User: I'm starting from a 66-residue minibinder and a calcium-binding EF-hand protein from Actinomycetes.
Target: MTTALLKTKHDKLFDLLDYDGNGAIELADFEQLAADLVKAGTDNPHAQSAEAVFSAYRRAFERFAAHADTDRDGTIDRDEFHAAMATQADREARFDDIWGPTCDVEFDNVDVDGDGKLDRDEFATLMAGFGQTPVAASAGFDRLATDGAISREAYHQAWKTYVSSDDVTAGANAMMA
Starting binder: SNSPAAQERRAELRAKISDVKEIIEFLIDLLESGAVTDPETRSEISDFIDDLKGRLKRFEDQLAQV

Backbone model:
Amino acid sequence: MTTALLKTKHDKLFDLLDYDGNGAIELADFEQLAADLVKAGTDNPHAQSAEAVFSAYRRAFERFAAHADTDRDGTIDRDEFHAAMATQADREARFDDIWGPTCDVEFDNVDVDGDGKLDRDEFATLMAGFGQTPVAASAGFDRLATDGAISREAYHQAWKTYVSSDDVTAGANAMMA
Amino acid sequence: SNSPAAQERRAELRAKISDVKEIIEFLIDLLESGAVTDPETRSEISDFIDDLKGRLKRFEDQLAQV
């Protein structure tokens, strides 16, 4: 069911989320993402509130864990993560429910003029939060942008495609180098 | 130990310790500033700060053993 490309992409996501490298994703790892985002957005008047950001990540963890945390211990190990990703026959259909709000708070955090589009520098700033180097982010921008920008819808779709597609030629594979 | 691997591990741990301290300070300031008023969200941030302090202690203990 899961291809080698999808497994590699899912491993990169697990490694991102497992901040302290202990082999388990927990609520605190999602709270870390929220805290990093709020801190990065301190000076952006279009960034969503700290409450909205923490709520989005807490909700995402709770909804994903409801599916993935089969032994209900409050953590998601790598095997549970892969099983959840593999058994989502409609990963794209569930994406908006779980991850849509986090994509929105992420996008708003760097869209400094509020125009619903990210330029190259804004995208690089956003992707630095996912551990991407400026070089990797710039390469990803080249593959994802239309008319010199990445729209909110394109940002959502890029993550949706990254987690669900086995197409080796997809530009969305550049979301995590 | 002064091996290259031990020096790299110490540098990694020092960076993690610095990052965690910075986030703890940021979150404490966030709560004290009045920017977050919802009691449930304040409680959740407070609990996360406690978790971060535990994480910081573990990194500091690891650094002492390198």
What does the binding site look like?

Model: Binding effects and structures here are all computed predictions; none has been measured. The binder's two helices, joined by a loop, lie against a target surface with three zones. The middle is greasy: Ala35, Val38, Ala50 and Phe54. Around it sit charged and polar residues, including Glu31, Gln32, Lys39, Glu51 and Arg58. At one end, Tyr19 lies beside the acidic Asp20, Glu26 and Asp29. In the starting model, the binder's Phe26, Leu27, Leu30, Ile45 and Phe48 cover the middle, Glu22 pairs with the target's Lys39, Glu44 with its Arg58, and Arg55 reaches its Tyr19 and Gln32.

User: Round one pairs Leu52Phe with Arg58Lys, both in helix 2. Leu52 only grazes the target's Gln32, and the binder's Arg58 only grazes its Asp20. Is this a neutral change as far as binding goes?

Model: No, it's predicted to be strongly detrimental, so the parent sequence stays. The model no longer places either new side chain with confidence, so there are no contacts to explain the drop. Arg58Lys keeps its positive charge and Leu52Phe adds bulk, but the round can't say which one matters.

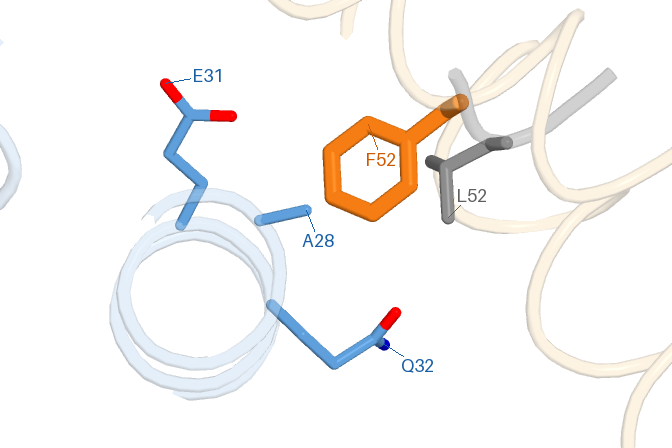
Leu52Phe in close-up, with the old side chain in gray, the new one in orange and the target's Ala28, Glu31 and Gln32 in blue. Only one of the repeated predictions is pictured each time, with dashes for its possible hydrogen bonds; the text goes by what most predictions agree on, which may be fewer bonds.

User: Next, Arg14Glu and Phe26Tyr, both in helix 1. Arg14 has no steady contact, while Phe26 packs against the target's Val38 and Lys39. True or false: this variant binds less tightly than the parent sequence?

Model: True, by prediction: it binds less tightly, and the parent sequence stays. Tyr26 keeps both of Phe26's contacts and even adds a hydrogen bond to the target's Thr42, while Glu14 touches nothing. The contacts don't account for the loss; they only show that an extra hydrogen bond doesn't guarantee a gain.

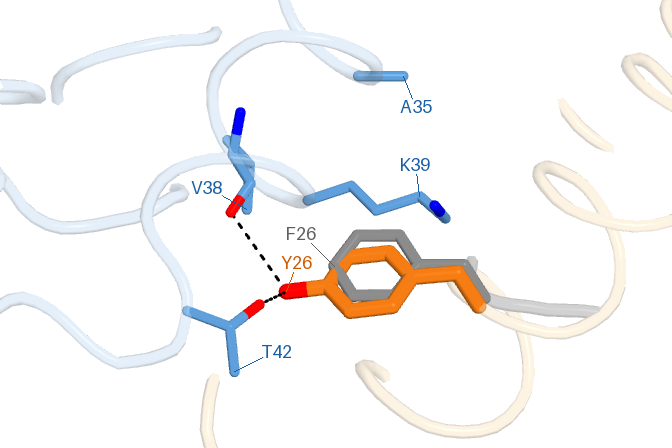
Phe26Tyr beside the target's Ala35, Val38, Lys39 and Thr42.

User: Now Glu44Gln with Ile45His in helix 2. Glu44 packs on the target's Arg58 and forms a salt bridge with it; Ile45 packs on Phe54. Tighter, looser, or the same?

Model: Looser, and by a large predicted margin; the parent sequence stays. Gln44 still packs on Arg58 but has no charge to pair with it. His45 stays on Phe54 and hydrogen-bonds to Arg58. Elsewhere, the binder's Phe26, Leu27 and Thr41 each lose a contact. Swapping greasy Ile45 for a more polar side chain against Phe54 may contribute, though the two substitutions can't be separated.

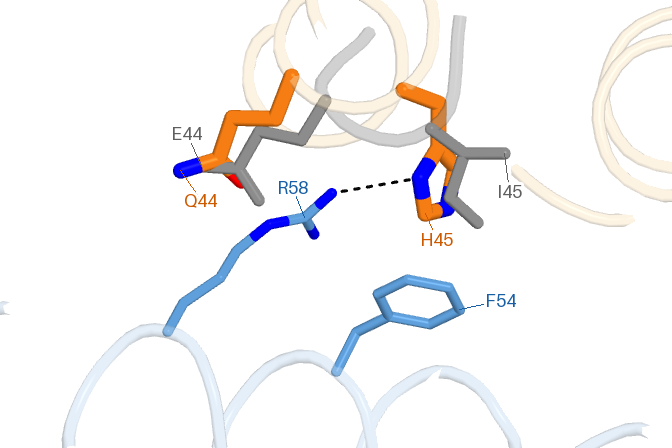
Glu44Gln and Ile45His beside the target's Phe54 and Arg58.

User: Glu12Trp in helix 1 and Glu60Lys in helix 2 come next. Neither glutamate has a steady contact with the target. Does the pair strengthen binding?

Model: Yes, the predicted binding is stronger, and both substitutions carry forward into a new parent sequence. Trp12 lightly touches the target's Tyr19 and Asp20, while Lys60 still touches nothing. Nearby, the binder's Lys16 now packs on Tyr19 and hydrogen-bonds to its backbone. A likely reason is the extra aromatic surface beside Tyr19, but Lys60 came along too, so the credit is shared.

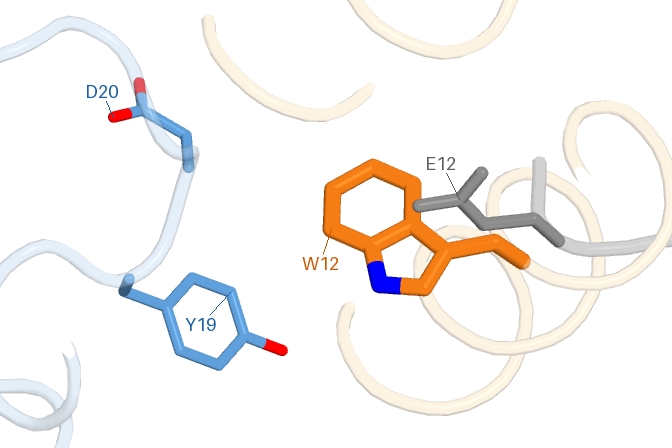
Glu12Trp beside the target's Tyr19 and Asp20.

User: From that parent, Leu27Thr in helix 1 and Thr41Val in helix 2. Leu27 packs on the target's Ala35, Thr41 on its Glu51. If this variant were built, would it beat the parent sequence?

Model: Most likely, yes, according to the prediction, and both substitutions are kept. Thr27 now only brushes Ala35, and Val41 still packs on Glu51. The binder's Leu30 packs on the target's Val38 as well as Ala50, while Ile23 lets go of Lys39. Perhaps the smaller Thr27 lets Leu30 settle better, but the round doesn't isolate either change.

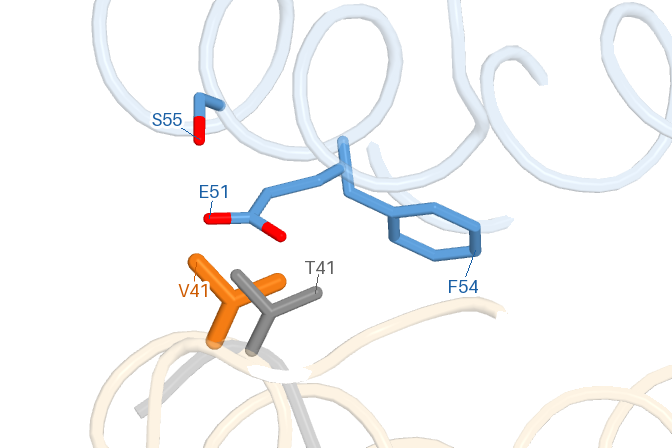
Thr41Val beside the target's Glu51, Phe54 and Ser55.

User: Asp38Pro in the loop and Phe59Val in helix 2. Asp38 sits near the target's Glu51, a like charge; Phe59 packs on Tyr19 and Asp20. Does this leave binding unchanged?

Model: No, predicted binding drops sharply, and the parent sequence stays. Pro38 packs on Glu51 without the charge clash, but Val59 reaches nothing. The binder's Trp12 also loses Asp20, and Thr37 loses its backbone hydrogen bond to Glu51. Val59 is probably too small to replace the aromatic ring, though Pro38 could share the blame.

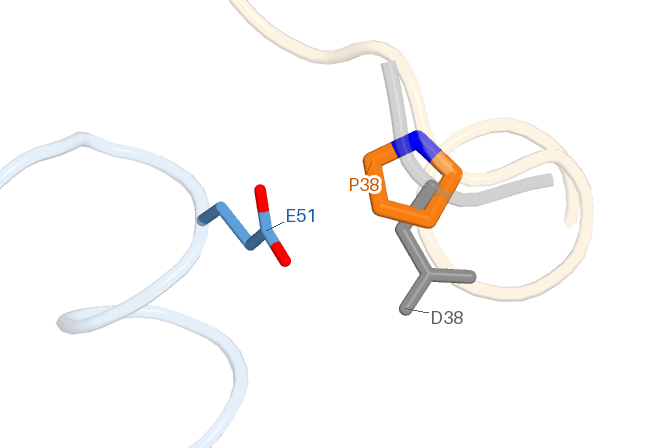
Asp38Pro beside the target's Glu51.

User: Ile23Thr in helix 1 with Asp51Ala in helix 2. Ile23 packs on the target's Ala35 and Asp36. Asp51 packs on Ala28 but sits near Glu26, another negative charge. Is that neutral for binding?

Model: No, it's predicted to be beneficial, and both substitutions join the parent sequence. Thr23 packs on the target's Gln32 and hydrogen-bonds to it; Ala51 just brushes Ala28. Removing a negative charge near Glu26 plausibly helps, but Thr23's new contacts may matter as much.

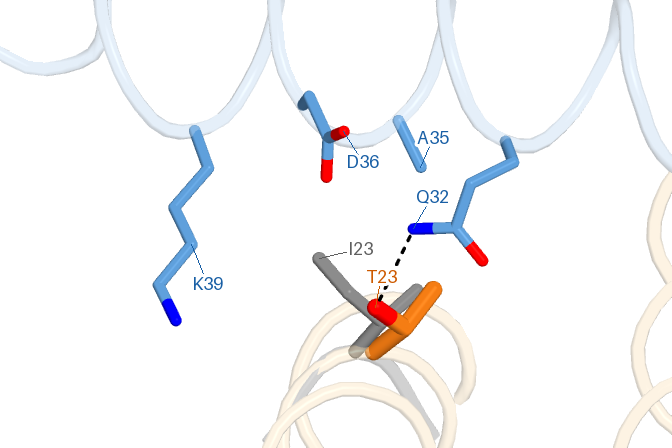
Ile23Thr beside the target's Gln32, Ala35, Asp36 and Lys39.

User: Back to helix 2, with Glu44Tyr and Ile45Met. Glu44 pairs with the target's Arg58 and packs on it and on Glu31, a like charge; Ile45 packs on Phe54. True or false: the variant binds less tightly?

Model: False; predicted binding is roughly equal, so the parent sequence stays. Tyr44 swaps the salt bridge for a hydrogen bond to Arg58 and still packs on it, while Met45 keeps Phe54. The binder's Phe48 loses Ala35. Tyr44 may make up for the lost charge pair through its ring and hydroxyl, and Met45 remains greasy.

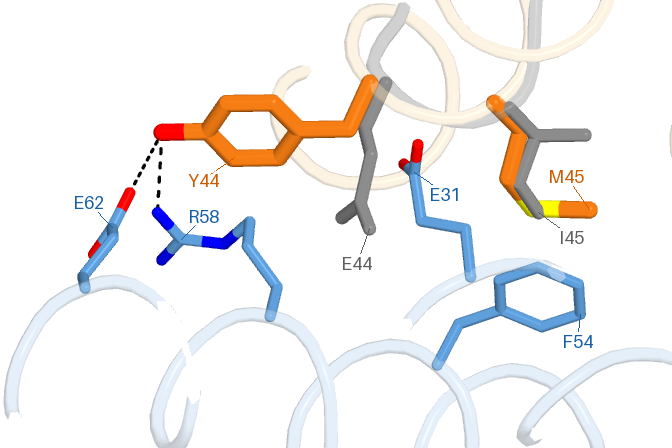
Glu44Tyr and Ile45Met beside the target's Glu31, Phe54, Arg58 and Glu62.

User: Arg55Glu and Phe59Tyr, again in helix 2. Arg55 packs on the target's Tyr19 and forms salt bridges with Glu26 and Asp29; Phe59 packs on Tyr19 and Asp20. What's the verdict?

Model: Looser, with a large predicted loss; the parent sequence stays. Glu55 loses both salt bridges and sits near Asp20, a like charge, while Tyr59 only grazes Asp20. The binder's Lys16 and Val20 also stop packing on Tyr19. Reversing the charge in an acidic neighborhood is a likely cause, although Tyr59 may add to it.

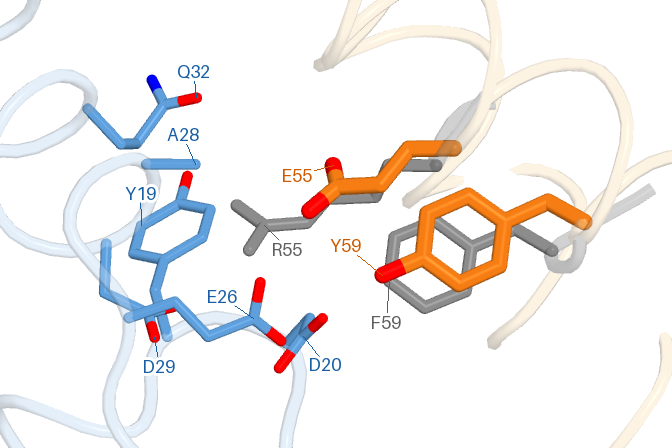
Arg55Glu and Phe59Tyr beside the target's Tyr19, Asp20, Glu26, Ala28, Asp29 and Gln32.

User: Val41Met and Phe48Ile in helix 2. Val41 packs on the target's Glu51; Phe48 packs on Ala28, Glu31, Gln32, Ala35 and Phe54. Does this strengthen binding?

Model: No, predicted binding gets much weaker, and the parent sequence stays. Met41 keeps Glu51, but Ile48 holds only Glu31 and Phe54. The likely reason is size: Ile48 is greasy but smaller than Phe48, and covers less of the site. Met41 can't be fully cleared.

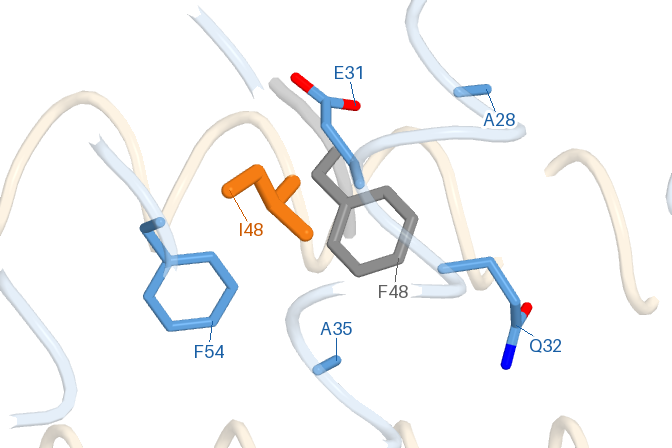
Phe48Ile beside the target's Ala28, Glu31, Gln32, Ala35 and Phe54.

User: Lys16Arg in helix 1, Phe59Glu in helix 2. Lys16 packs on the target's Tyr19 and hydrogen-bonds to its backbone; Phe59 packs on Tyr19 and Asp20. Would this beat the parent sequence?

Model: Probably not; it is predicted to fall short, and the parent sequence stays. Arg16 keeps both of Lys16's contacts, but Glu59 loses its packing and sits near Asp20. The binder's Trp12 and Val20 lose contacts at this end too. A negative charge beside Asp20 is the likelier problem, though Arg16 isn't tested alone.

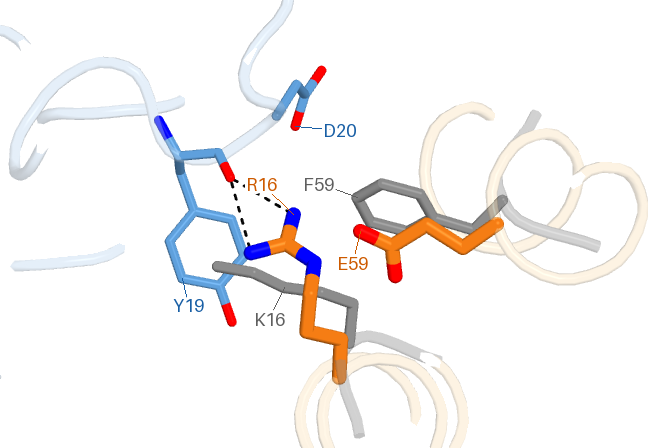
Lys16Arg and Phe59Glu beside the target's Tyr19 and Asp20.

User: Glu22Arg in helix 1 and Thr37Arg in the loop. Glu22 forms a salt bridge with the target's Lys39; Thr37's backbone hydrogen-bonds to Glu51. Does binding stay unchanged?

Model: Yes, it's predicted to be about the same, so the parent sequence stays. Arg22 now sits near Lys39, a like charge, while Arg37 keeps the backbone hydrogen bond. Perhaps the Glu22 pair contributes little, or Arg37 offsets its loss; the contacts don't settle it.

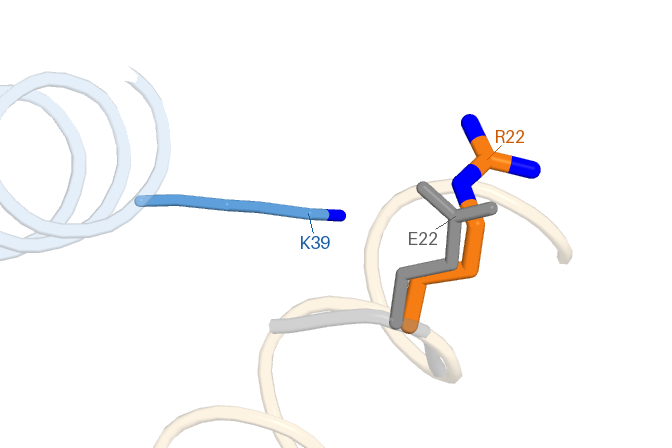
Glu22Arg beside the target's Lys39.

User: Leu30Met in helix 1 and Phe48Arg in helix 2. Leu30 packs on the target's Val38 and Ala50, and Phe48 on the same five residues as before. Is this one neutral?

Model: No, it's predicted to be strongly detrimental; the parent sequence stays. Neither new side chain gets a confident position, so there are no contacts to compare. A charged Arg48 is a poor match for the greasy patch Phe48 covers, which may explain much of the loss, but Met30 is also in play.

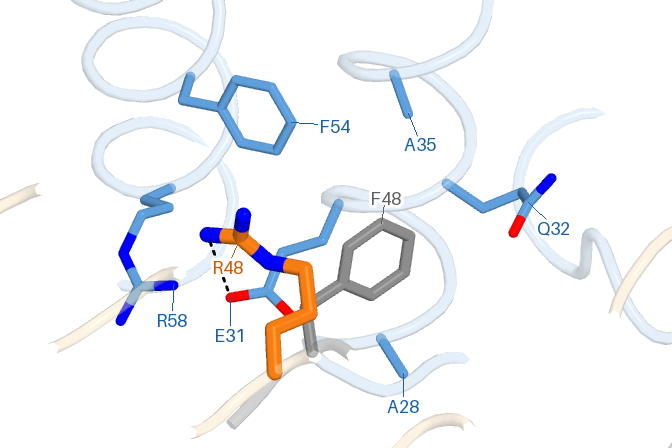
Phe48Arg beside the target's Ala28, Glu31, Gln32, Ala35, Phe54 and Arg58.

User: Phe26Thr in helix 1 and Val36Tyr in the loop. Phe26 packs on the target's Val38 and Lys39, Val36 on its Glu51. True or false: binding is less tight?

Model: True, and the predicted drop is large; the parent sequence stays. Thr26 has no steady contact. Tyr36 packs on Glu51 and adds Ala50, but the binder's Leu30 loses Ala50. Thr26 is probably too small and polar to fill Phe26's place, though Tyr36 may also disturb the fit.

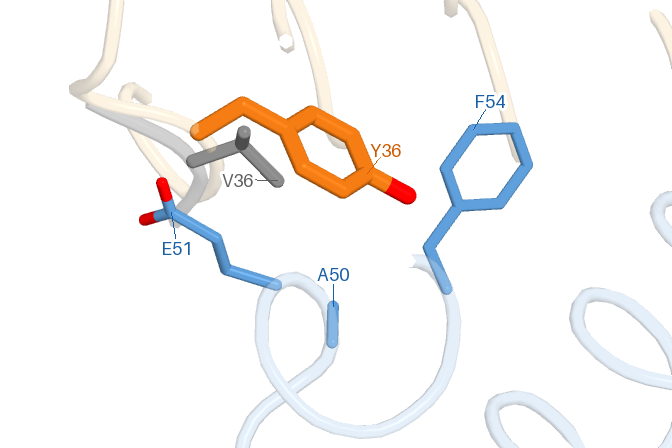
Val36Tyr beside the target's Ala50, Glu51 and Phe54.

User: Leu30Lys in helix 1, Phe59Asn in helix 2. Leu30 packs on the target's Val38 and Ala50, Phe59 on Tyr19 and Asp20. Tighter, looser, or the same?

Model: Looser, with another large predicted loss; the parent sequence stays. Lys30 only skims Val38 and Ala50, and Asn59 touches nothing. Trp12 and Val20 of the binder lose contacts as well. Both substitutions put polar groups where greasy ones had packed, which fits the result without dividing the blame.

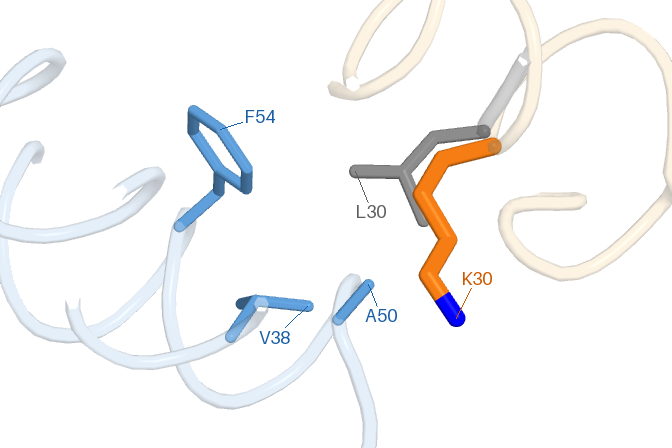
Leu30Lys beside the target's Val38, Ala50 and Phe54.

User: Val36Leu in the loop and Phe48Leu in helix 2. Val36 packs on the target's Glu51; Phe48 spans Ala28, Glu31, Gln32, Ala35 and Phe54. Is binding any stronger?

Model: No, it's predicted to be weaker, and the parent sequence stays. Leu36 keeps Glu51 and gains Ala50, but Leu48 gives up Gln32 and Ala35. The binder's Thr23 also loses Gln32, and Val20 loses Tyr19. Leu48's smaller surface is a plausible cause, with Leu36 not ruled out.

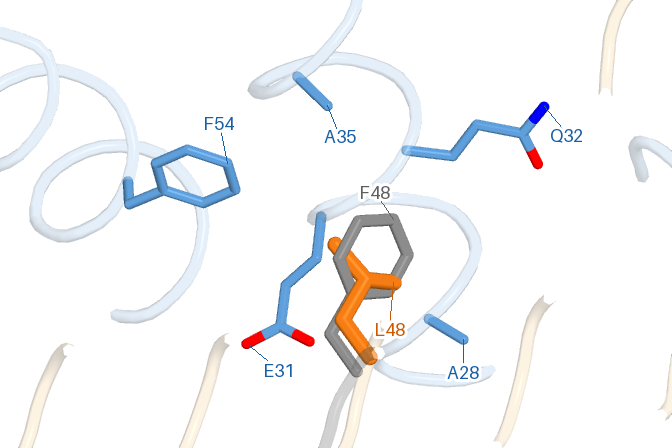
Phe48Leu beside the target's Ala28, Glu31, Gln32, Ala35 and Phe54.

User: Phe48Asp and Leu52Met, both in helix 2. Phe48 makes the same broad contact, and Leu52 just grazes the target's Gln32. Would this variant win if built?

Model: Probably not; it's predicted to fall far short, and the parent sequence stays. Neither new side chain is placed confidently, so the contacts give no explanation. Asp48 would bring a negative charge to a greasy patch bordered by Glu31, a likely handicap, but Met52 is changed too.

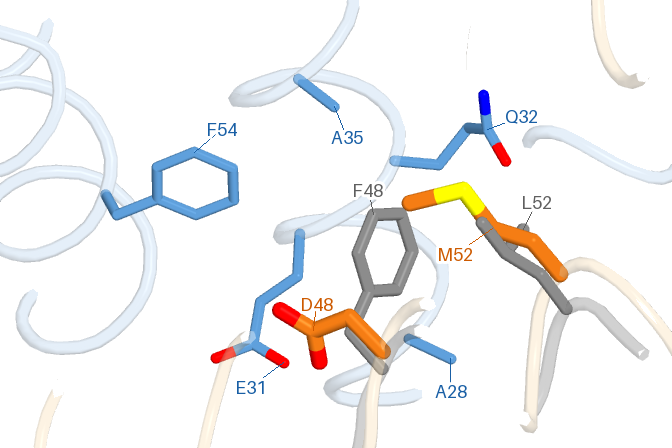
Phe48Asp and Leu52Met beside the target's Ala28, Glu31, Gln32, Ala35 and Phe54.

User: Val20Ile in helix 1 and Val36Lys in the loop. Val20 packs on the target's Tyr19, Val36 on its Glu51. Does binding hold steady?

Model: No, predicted binding goes down, and the parent sequence stays. Ile20 only skims Tyr19, and Lys36 finds no steady contact despite its charge being opposite to Glu51's. Thr37 loses its backbone hydrogen bond to Glu51, and the binder's Phe59 loses Tyr19. Weaker packing at both ends fits the drop, but neither substitution is isolated.

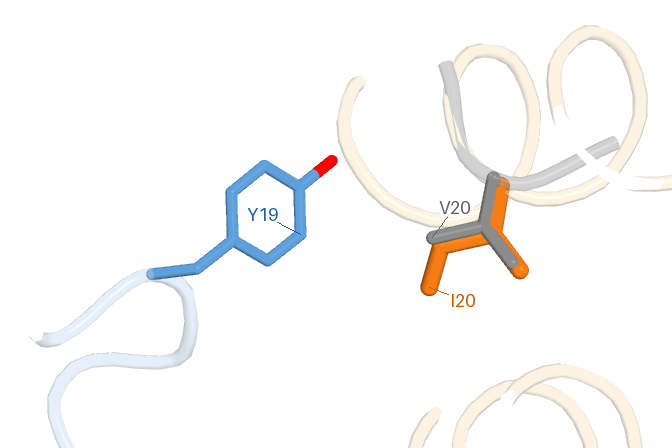
Val20Ile beside the target's Tyr19.

User: So which design is best overall?

Model: The parent sequence that stands after Ile23Thr and Asp51Ala, which also carries Glu12Trp, Glu60Lys, Leu27Thr and Thr41Val. It is predicted to bind far better than the starting design.
Final binder: SNSPAAQERRAWLRAKISDVKETIEFTIDLLESGAVTDPEVRSEISDFIDALKGRLKRFKDQLAQV

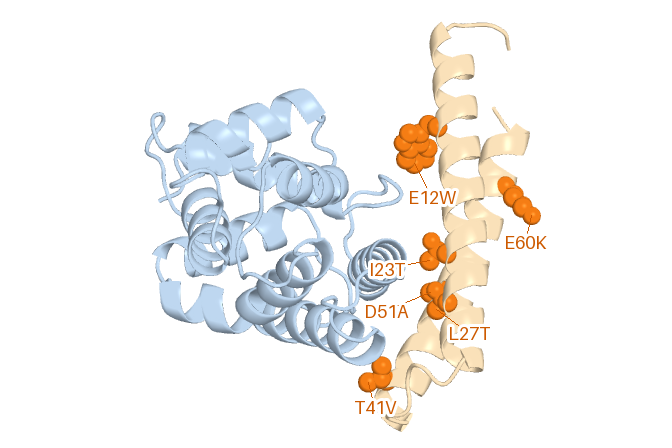
The whole final complex, with the target in pale blue, the binder in pale orange and the side chains that differ from the start as orange spheres.

User: What does this target want from a binder?

Model: The predictions favor large greasy side chains over the middle of the site. Position 48 is the clearest case: Phe spans Ala28 to Phe54 on the target, and Ile, Leu, Arg and Asp all do worse, though each arrives with a partner. Phe26 and Leu30 look similar, since Tyr or Thr at 26 and Met or Lys at 30 all appear in losing pairs. Position 45 seems to accept Ile or Met against the target's Phe54.

At the Tyr19 end, the predictions favor aromatic and positive side chains: Trp12, Lys16, Arg55 and Phe59, with Val20 packed among them. Every replacement tried for Phe59 (Val, Tyr, Glu, Asn) is in a losing pair. Negative charge looks risky beside Asp20, Glu26 and Asp29.

Around the rim, there's more freedom. Position 44 works as Glu or Tyr, both of which engage the target's Arg58, and Glu22 can apparently become Arg alongside Thr37Arg. In the loop, small Val36 is favored over Tyr, Leu or Lys, and Thr37's backbone contact with Glu51 looks worth keeping.

What to avoid, then, is shrinking or charging the greasy core, adding acids near the target's own, and trusting a single new hydrogen bond to make up for lost fit. Because substitutions came in pairs, these are leanings to test one at a time.